Mutations in a minibinder against a TerB family protein

The target is a tellurite resistance TerB family protein from Chitinilyticum.

Target sequence: MGLLDKAFGLVTKTNDESVQGAFVNLCIAAAGADGCVSNQEGRSIMTYIARLKMFDEINDGKLEKLFDKAFATLESKGALELVKLGAGGIPKELRPTAFACVADIVLADGELEDDEKEVLERIVTALELDQATAVSIIEVMLIKNKM

Starting binder sequence: SRRRRLVEEALRLYVEVYRDDEPPFEAFKRYAEEEADEEILRAFILYFKLVLTGEESKLSEREWLKLMFRVLGVIERPRVRWEREQRRRR

Computed backbone of the complex, before any changes:
């Protein structure tokens, strides 16, 4: 059994709308850490989601509703409430995957704003994710995104 | 017809927003011509005009984000699918 067999065994498929909504909440929390989501951040999130298998079958109207709910929560309650709502909806086996995706989105330009760093740290805590795992994921994203 | 005029306007504005992305244009064109209703076409036109003029603040932040994600949700998924098709045809 090769090392890559274990890594590829982490790939999972889901069409569970509660998990889809939870992941959207985490993305919006991280991107909207300062209370706003820019046009470029919105495009990055949508491009990322469009490539994820777990969103292949969601209809566009349902996806719009997931974002609308996340934006309403961001506006009324803030990013940290989105973290709580999102993390609570991610199954344990998907928690490293969810964090890796969110980190990839936020770290796309190789920079991390203070508000984004705080939200990522709160996501790690809320997901009960191992600290060494979270650090390794961040390090891989920084290595990947130097180009 | 009114729908046809909306399609033509949306296509014109799309090119101005995305200027150098000819392959994504074909995916958007197909969607606009074959699937989009007038409400979605008006959303595209509004979004593109606000982006081109920098007047996003005419909408409340909530209204702008809702419009942006609605439009992007419709545009990005066909674009990714189209890109996958082009990669396989190479």

All structures and binding outcomes described here are computed, and none has been tested by experiment.

The interaction made by the S57D+E61R mutant is predicted to keep about the strength of the baseline, which is the starting binder. Binder position 57, in a loop, has no lasting target contact with either side chain. In helix 4, E61 only grazes target G35, C36 and V37, whereas R61 hydrogen-bonds to the G35 backbone and rests against C36. Elsewhere, binder Y47 loses its hydrogen bond to target N39, possibly offsetting that gain. Neither mutation is kept.

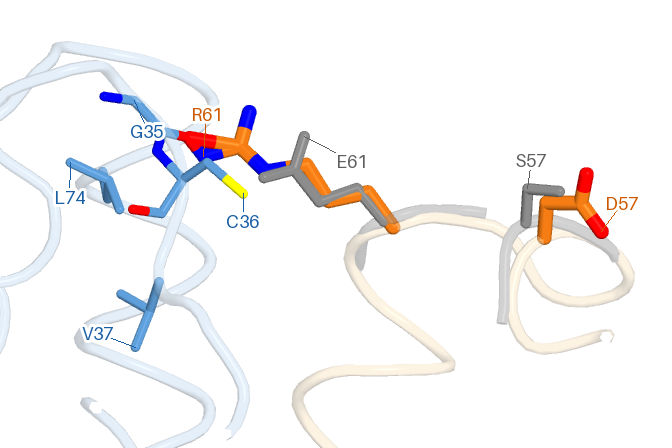
E61R and S57D near target G35, C36, V37 and L74, with old side chains in gray, new ones in orange and target residues in blue. Throughout, dashed lines are the polar contacts of just the one model drawn; the text goes by what most predictions agree on, which may be fewer bonds.

Once M68L+G73F is introduced, the predicted interaction weakens, and the binder cannot be placed reliably. In the baseline, binder M68 lies against target S38 and N39, while G73 sits at the edge of contact with target M46 and D60. Phenylalanine may be too bulky for that gap, or branched leucine may fit less well than flexible methionine. The baseline stands.

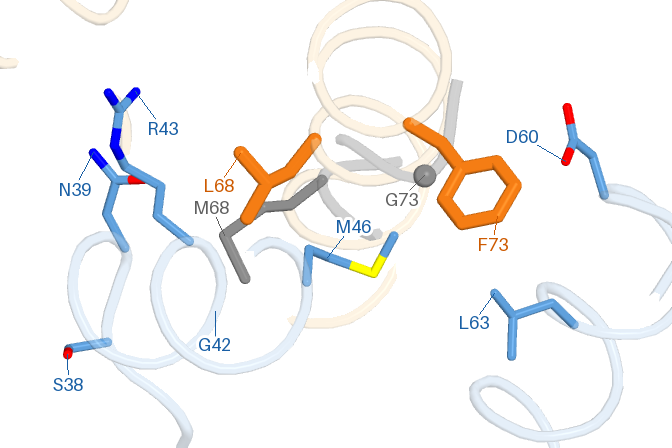
M68L and G73F with target S38, N39, G42, R43, M46, D60 and L63.

The V7A mutant is predicted to bind about as well as the baseline. Neither residue at this helix 1 position engages the target. Binder R62 gains contact with target E75, and binder R77 loses a hydrogen bond to the target F55 backbone, with no evident link to the mutation. V7A is not retained.

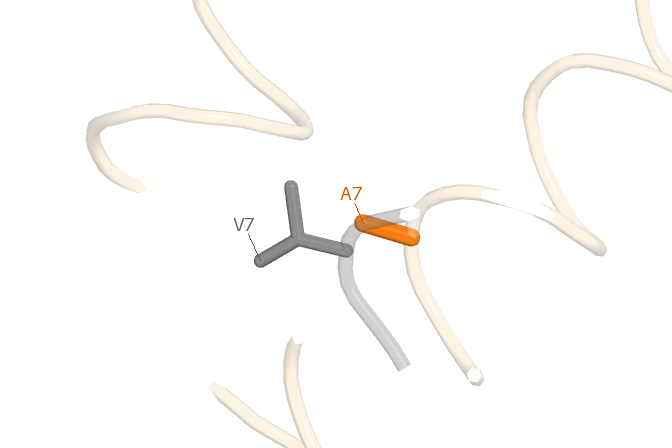
V7A, with no target residue near enough to be drawn.

In the computational screen, E76R+E83R is predicted to weaken binding sharply, leaving no dependable binding geometry. Binder E76 normally forms a salt bridge with target R43, hydrogen-bonds to T47 and touches M46, and binder E83 pairs with target R51. Reversing both charges probably turns attraction to these arginines into repulsion. The mutant is discarded.

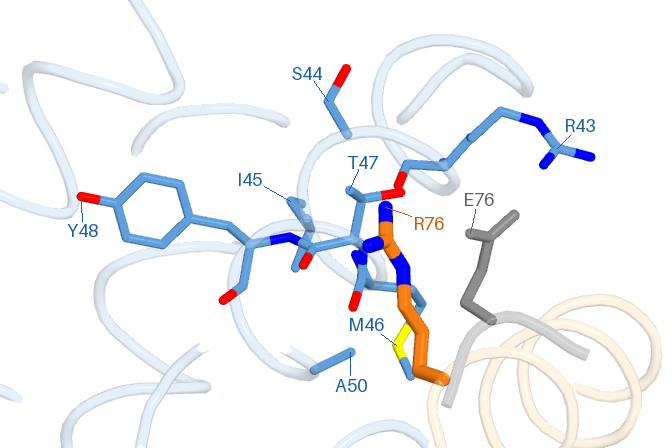
E76R, with the mutant laid onto the earlier design's pose, beside target R43, M46, T47 and A50.

For Y47L+F69E, the model expects binding to fall steeply and gives no trustworthy placement. Binder Y47, in helix 3, hydrogen-bonds to target N39, which a leucine side chain cannot do. Binder F69 occupies a hydrophobic pocket formed by target I28, V37, G42, I45, M46, F67 and F71. Burying a carboxylate there should be costly and is the likelier cause, although it is not tested alone. Both mutations are dropped.

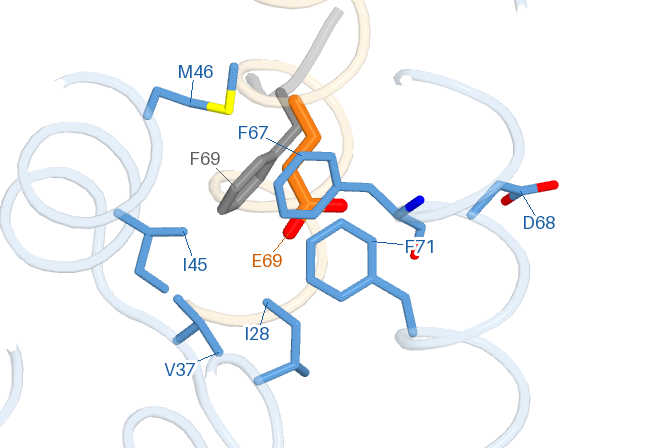
F69E, with the mutant laid onto the earlier design's pose, among target I28, V37, I45, M46, F67 and F71.

Carrying Y18F+R70V, the binder is predicted to bind far worse than the baseline, and its position becomes uncertain. Binder Y18, in a loop, leans on and hydrogen-bonds to target R43, while binder R70 forms a salt bridge with target E64. The mutations remove the hydroxyl and the positive charge, and either loss could contribute. Neither is carried forward.

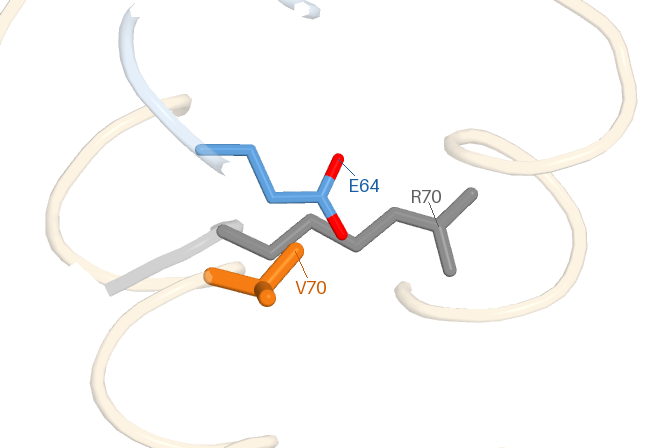
R70V beside target E64.

The E76N+R77L mutant is predicted to lose much of the baseline's strength, and no reliable complex emerges. Asparagine lacks the charge that binder E76 offers target R43. Binder R77 forms a salt bridge with target D60, contacts A50 and I58, and hydrogen-bonds to the backbone of F55, D56 and I58. Leucine can supply none of those polar interactions, so the pair probably dismantles a central polar network. The baseline is unchanged.

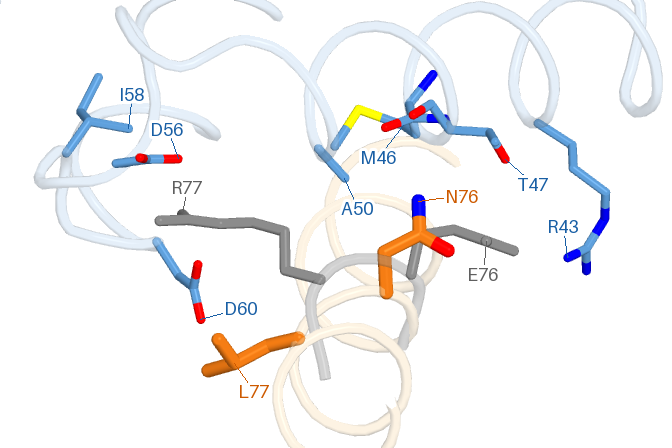
R77L and E76N, with the mutant laid onto the earlier design's pose, near target R43, M46, T47, D56, I58 and D60.

With E76R+R84V introduced, the modelled interaction weakens greatly and the docking is unresolved. Binder position 76 again brings a positive charge toward target R43, and valine cannot reproduce the hydrogen bond from binder R84 to the target R51 backbone. Every mutant so far that removes E76 fares much worse, which suggests a need for the acid, though each has a second mutation. This pair is set aside.

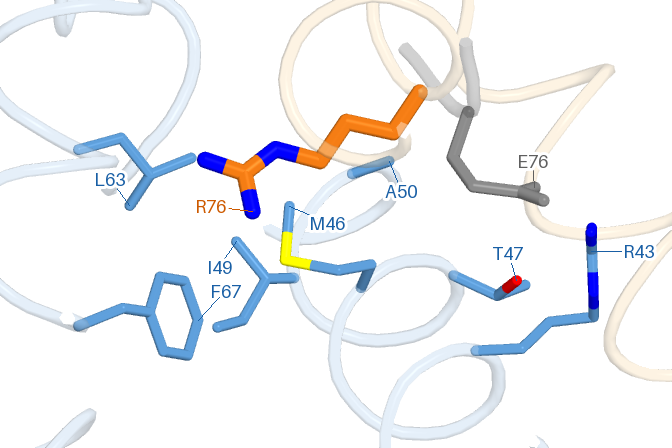
E76R, with the mutant laid onto the earlier design's pose, near target R43, M46, T47 and A50.

The Y18V+M68S mutant is predicted to bind the target worse than the baseline, in no well-defined orientation. Valine lacks the ring and hydroxyl with which binder Y18 meets target R43, and serine offers much less surface than binder M68 to target S38 and N39. Both replacements tried at position 68 accompany a loss, consistent with a preference for methionine but not proof of one. Neither mutation is kept.

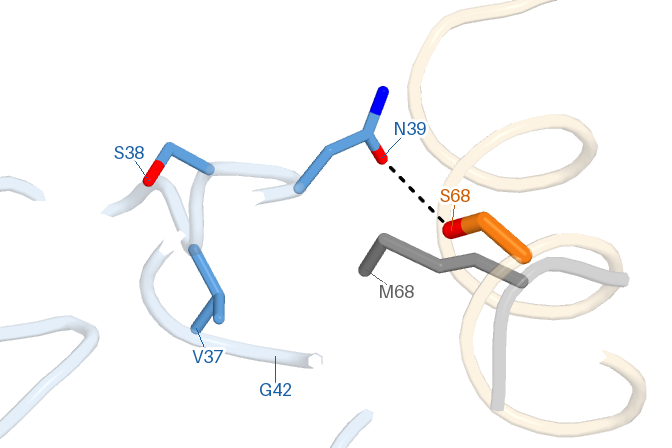
M68S with target V37, S38, N39 and G42.

The screen predicts that Y18L+L72H weakens binding, again without a reliable placement. Leucine at binder position 18 cannot hydrogen-bond to target R43. Binder L72 lies against target G42, R43 and M46, a shallow, partly nonpolar surface that may suit a polar histidine ring poorly. The baseline remains in place.

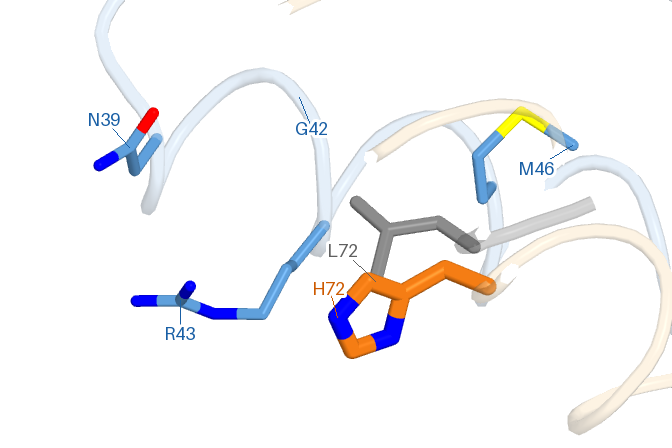
L72H with target N39, G42, R43 and M46.

For Y18P+L65V, binding is expected to fall, and the arrangement of the complex is uncertain. Proline removes the tyrosine contacts with target R43 and constrains the binder loop. Binder L65 covers target V37 and F71 beside the F69 pocket, where shorter valine may leave a gap. All the Y18 replacements accompany losses, but none is made alone, so the tyrosine's own contribution stays unclear. The mutant is rejected.

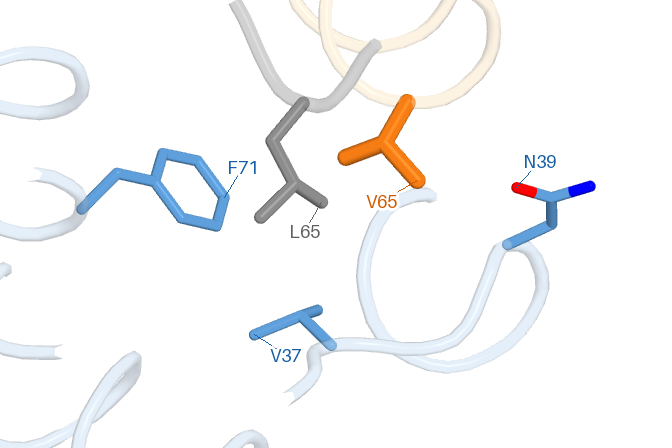
L65V with target V37, N39 and F71.

Carrying P78A, the binder is predicted to bind far better than the baseline. Neither residue makes a steady contact with the target, but neighbouring binder R77 now reaches target L63, and binder R79 comes near the like-charged target R51. Proline lacks a backbone NH and disrupts helices, so alanine plausibly steadies helix 4 just where it presents E76, R77 and V80 to the target. P78A becomes the baseline.

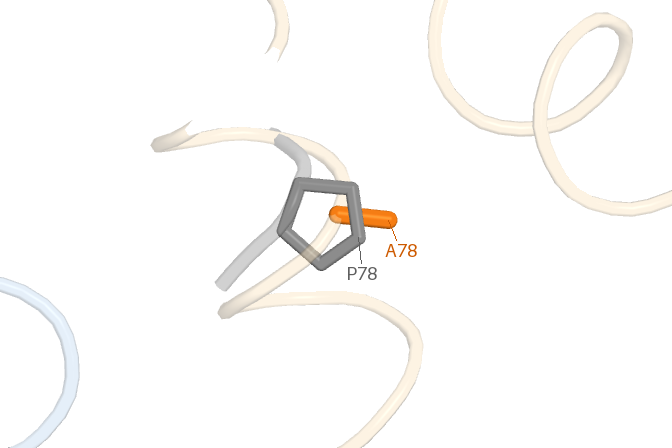
P78A, with no target residue close enough to be drawn.

The K29R+G73A mutant keeps roughly the predicted strength of this baseline. Binder position 29, in helix 2, stays out of the interface. A73 settles against target M46, which glycine only brushes. A methyl group thus appears to fit at the site where phenylalanine accompanied a loss, but it brings no clear benefit. Neither mutation is adopted.

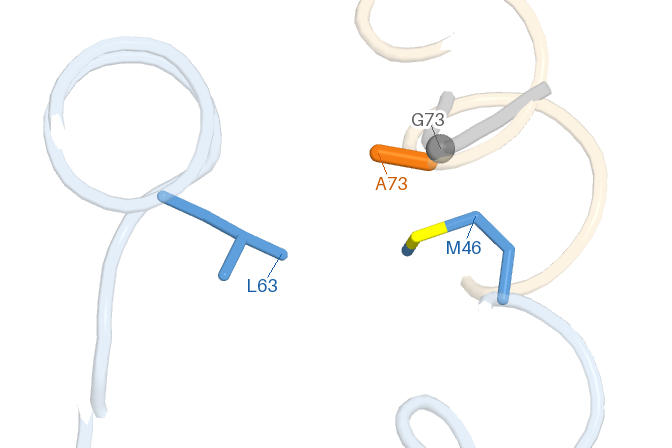
G73A beside target M46 and L63.

Once R62F is introduced, the predicted interaction persists essentially unaltered. Binder R62, early in helix 4, forms salt bridges with target D68 and E75 and touches F71 and A72. F62 gives up the salt bridges and lies against target F71, A72 and E75. Nonpolar contact seems to compensate for the lost charge pairing, and the baseline keeps R62.

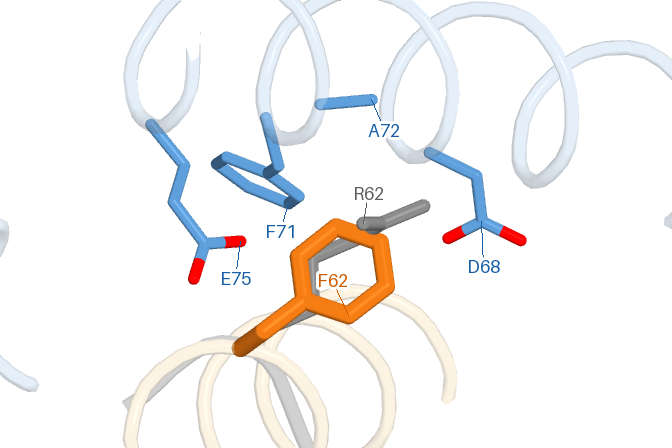
R62F with target D68, F71, A72 and E75.

The K66R mutant is predicted to bind about the same as the baseline. Binder K66 rests against target D68, whereas R66 forms a salt bridge with it, and binder R77 gains contact with target I58. The added bridge may be worth little because exposed charges are already well solvated. K66R is not taken forward here.

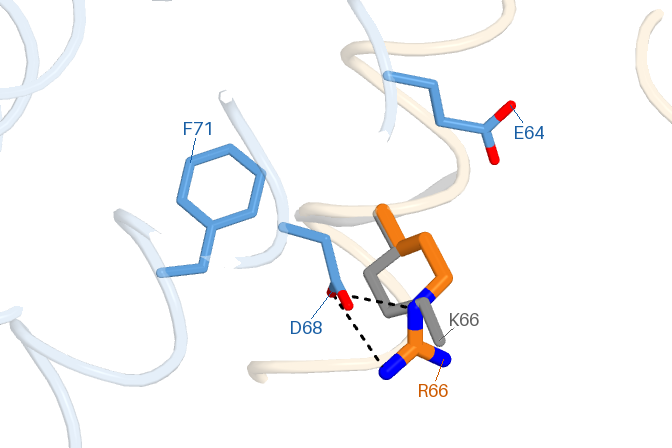
K66R with target E64, D68 and F71.

In the screen, D21E is predicted to leave binding about unchanged. The mutation lengthens an acidic side chain in a binder loop, but neither form holds a contact with the target, which fits the neutral result. The baseline keeps D21.

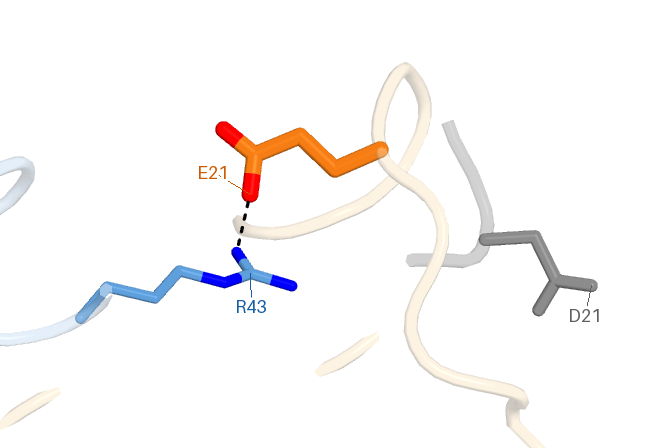
D21E, with the old binder laid onto the new pose, near target R43.

For V51R+E61Y, the model expects binding to rise. Binder V51, in helix 3, scarcely reaches target N39, while the longer arginine lies against it. Binder E61 only skims target G35 and C36, whereas Y61 hydrogen-bonds to the backbone of G35 and V37. Elsewhere, binder K66, E76 and R79 gain contacts with target F71, R43 and T47, respectively, while binder R77 and R84 lose some. A closer fit to the target segment from G35 to N39 may explain the gain, which cannot be assigned to either mutation. Both join P78A in the baseline.

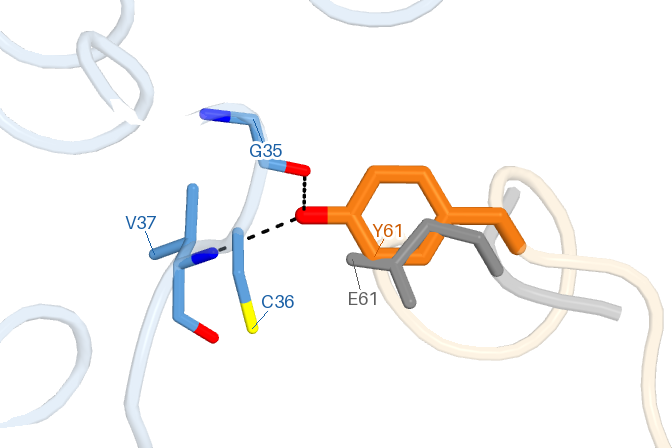
E61Y with target G35, C36 and V37.

Carrying R77W+V80T, the binder is predicted to bind far worse than the new baseline. Binder R77 contacts target A50, hydrogen-bonds to the I58 backbone and pairs with D60, but W77 merely grazes D56. Binder V80 lies against target A50 and R51, whereas the more polar T80 hardly meets A50. The salt bridges from binder R70 to target E64 and from binder E76 to target R43 also disappear, although binder E22 and P23 now reach R43. As with R77L, losing the arginine probably loosens this part of the interface, with V80T perhaps contributing. Both are discarded.

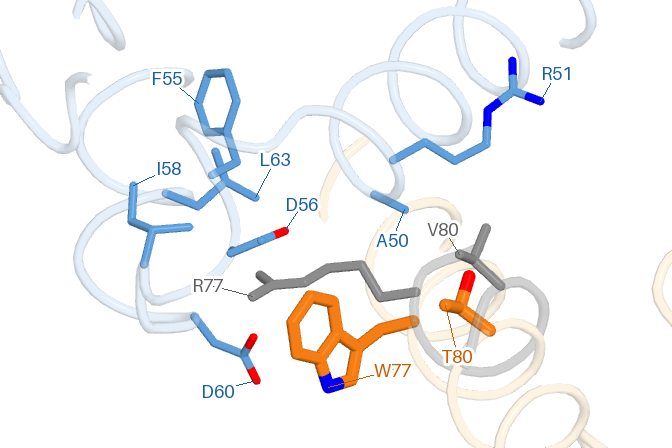
R77W and V80T with target A50, R51, F55, D56, I58 and D60.

The R62F+K66R mutant gains predicted strength over the baseline. F62 trades the salt bridge from binder R62 to target D68 for contact with target F71, L74 and E75. R66 lies against target D68 and F71 as K66 does, but without the lysine's salt bridge. Binder P23 and V74 gain contacts with target R43 and D60, respectively, and binder R77 recovers its hydrogen bond to the target F55 backbone. Fuller coverage around target F71 may be responsible. Each mutation was neutral alone on the earlier baseline, so the benefit may depend on their pairing or on V51R+E61Y. Both are kept.

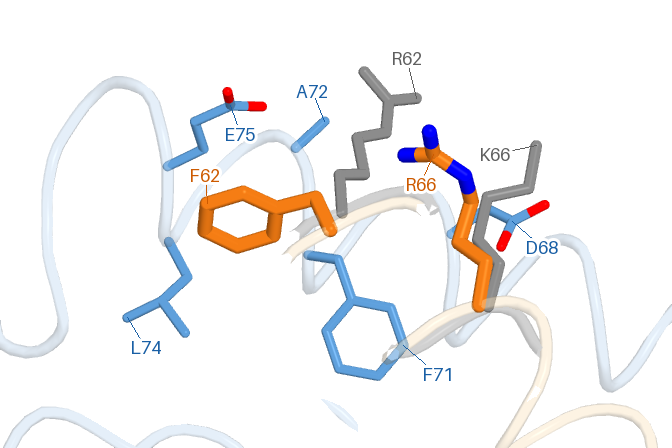
R62F and K66R with target D68, F71, A72, L74 and E75.

The best design overall carries V51R+E61Y+R62F+K66R+P78A. It is confidently modelled and is predicted to bind far better than the starting binder.

Final binder sequence: SRRRRLVEEALRLYVEVYRDDEPPFEAFKRYAEEEADEEILRAFILYFKLRLTGEESKLSYFEWLRLMFRVLGVIERARVRWEREQRRRR

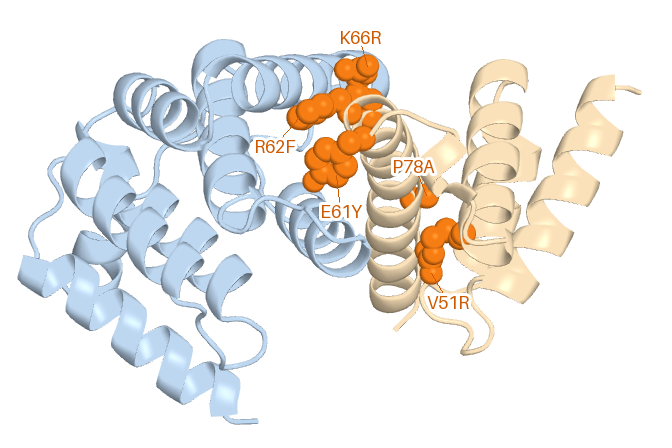
The final complex, with the target in pale blue, the binder in pale orange and side chains that differ from the start as orange spheres.

Against this target, the predictions favor a long, regular helix 4 with a hydrophobic core and matched charges. Binder F69 supplies a large nonpolar ring to the pocket lined by target I28, V37, I45, M46, F67 and F71, flanked by nonpolar L65, M68 and L72. Acidic binder E76 and E83 face target R43 and R51, basic binder R70 and R77 face target E64 and D60, and R77 also hydrogen-bonds to the target loop from F55 to I58. Binder V80 covers target A50. At the edge, the predictions favor binder Y61 with R51 along the target segment from G35 to N39, and then binder F62 with R66 around target F71.

The predictions argue against proline at binder position 78, charge in the F69 pocket, positive residues at binder positions 76 and 83, and hydrophobic replacements for R70 or R77. Smaller or more polar residues around the core, and a bulky one at binder position 73, also accompany losses. Apart from the proline, these cautions rest on paired mutations, so they apply less certainly to any single position.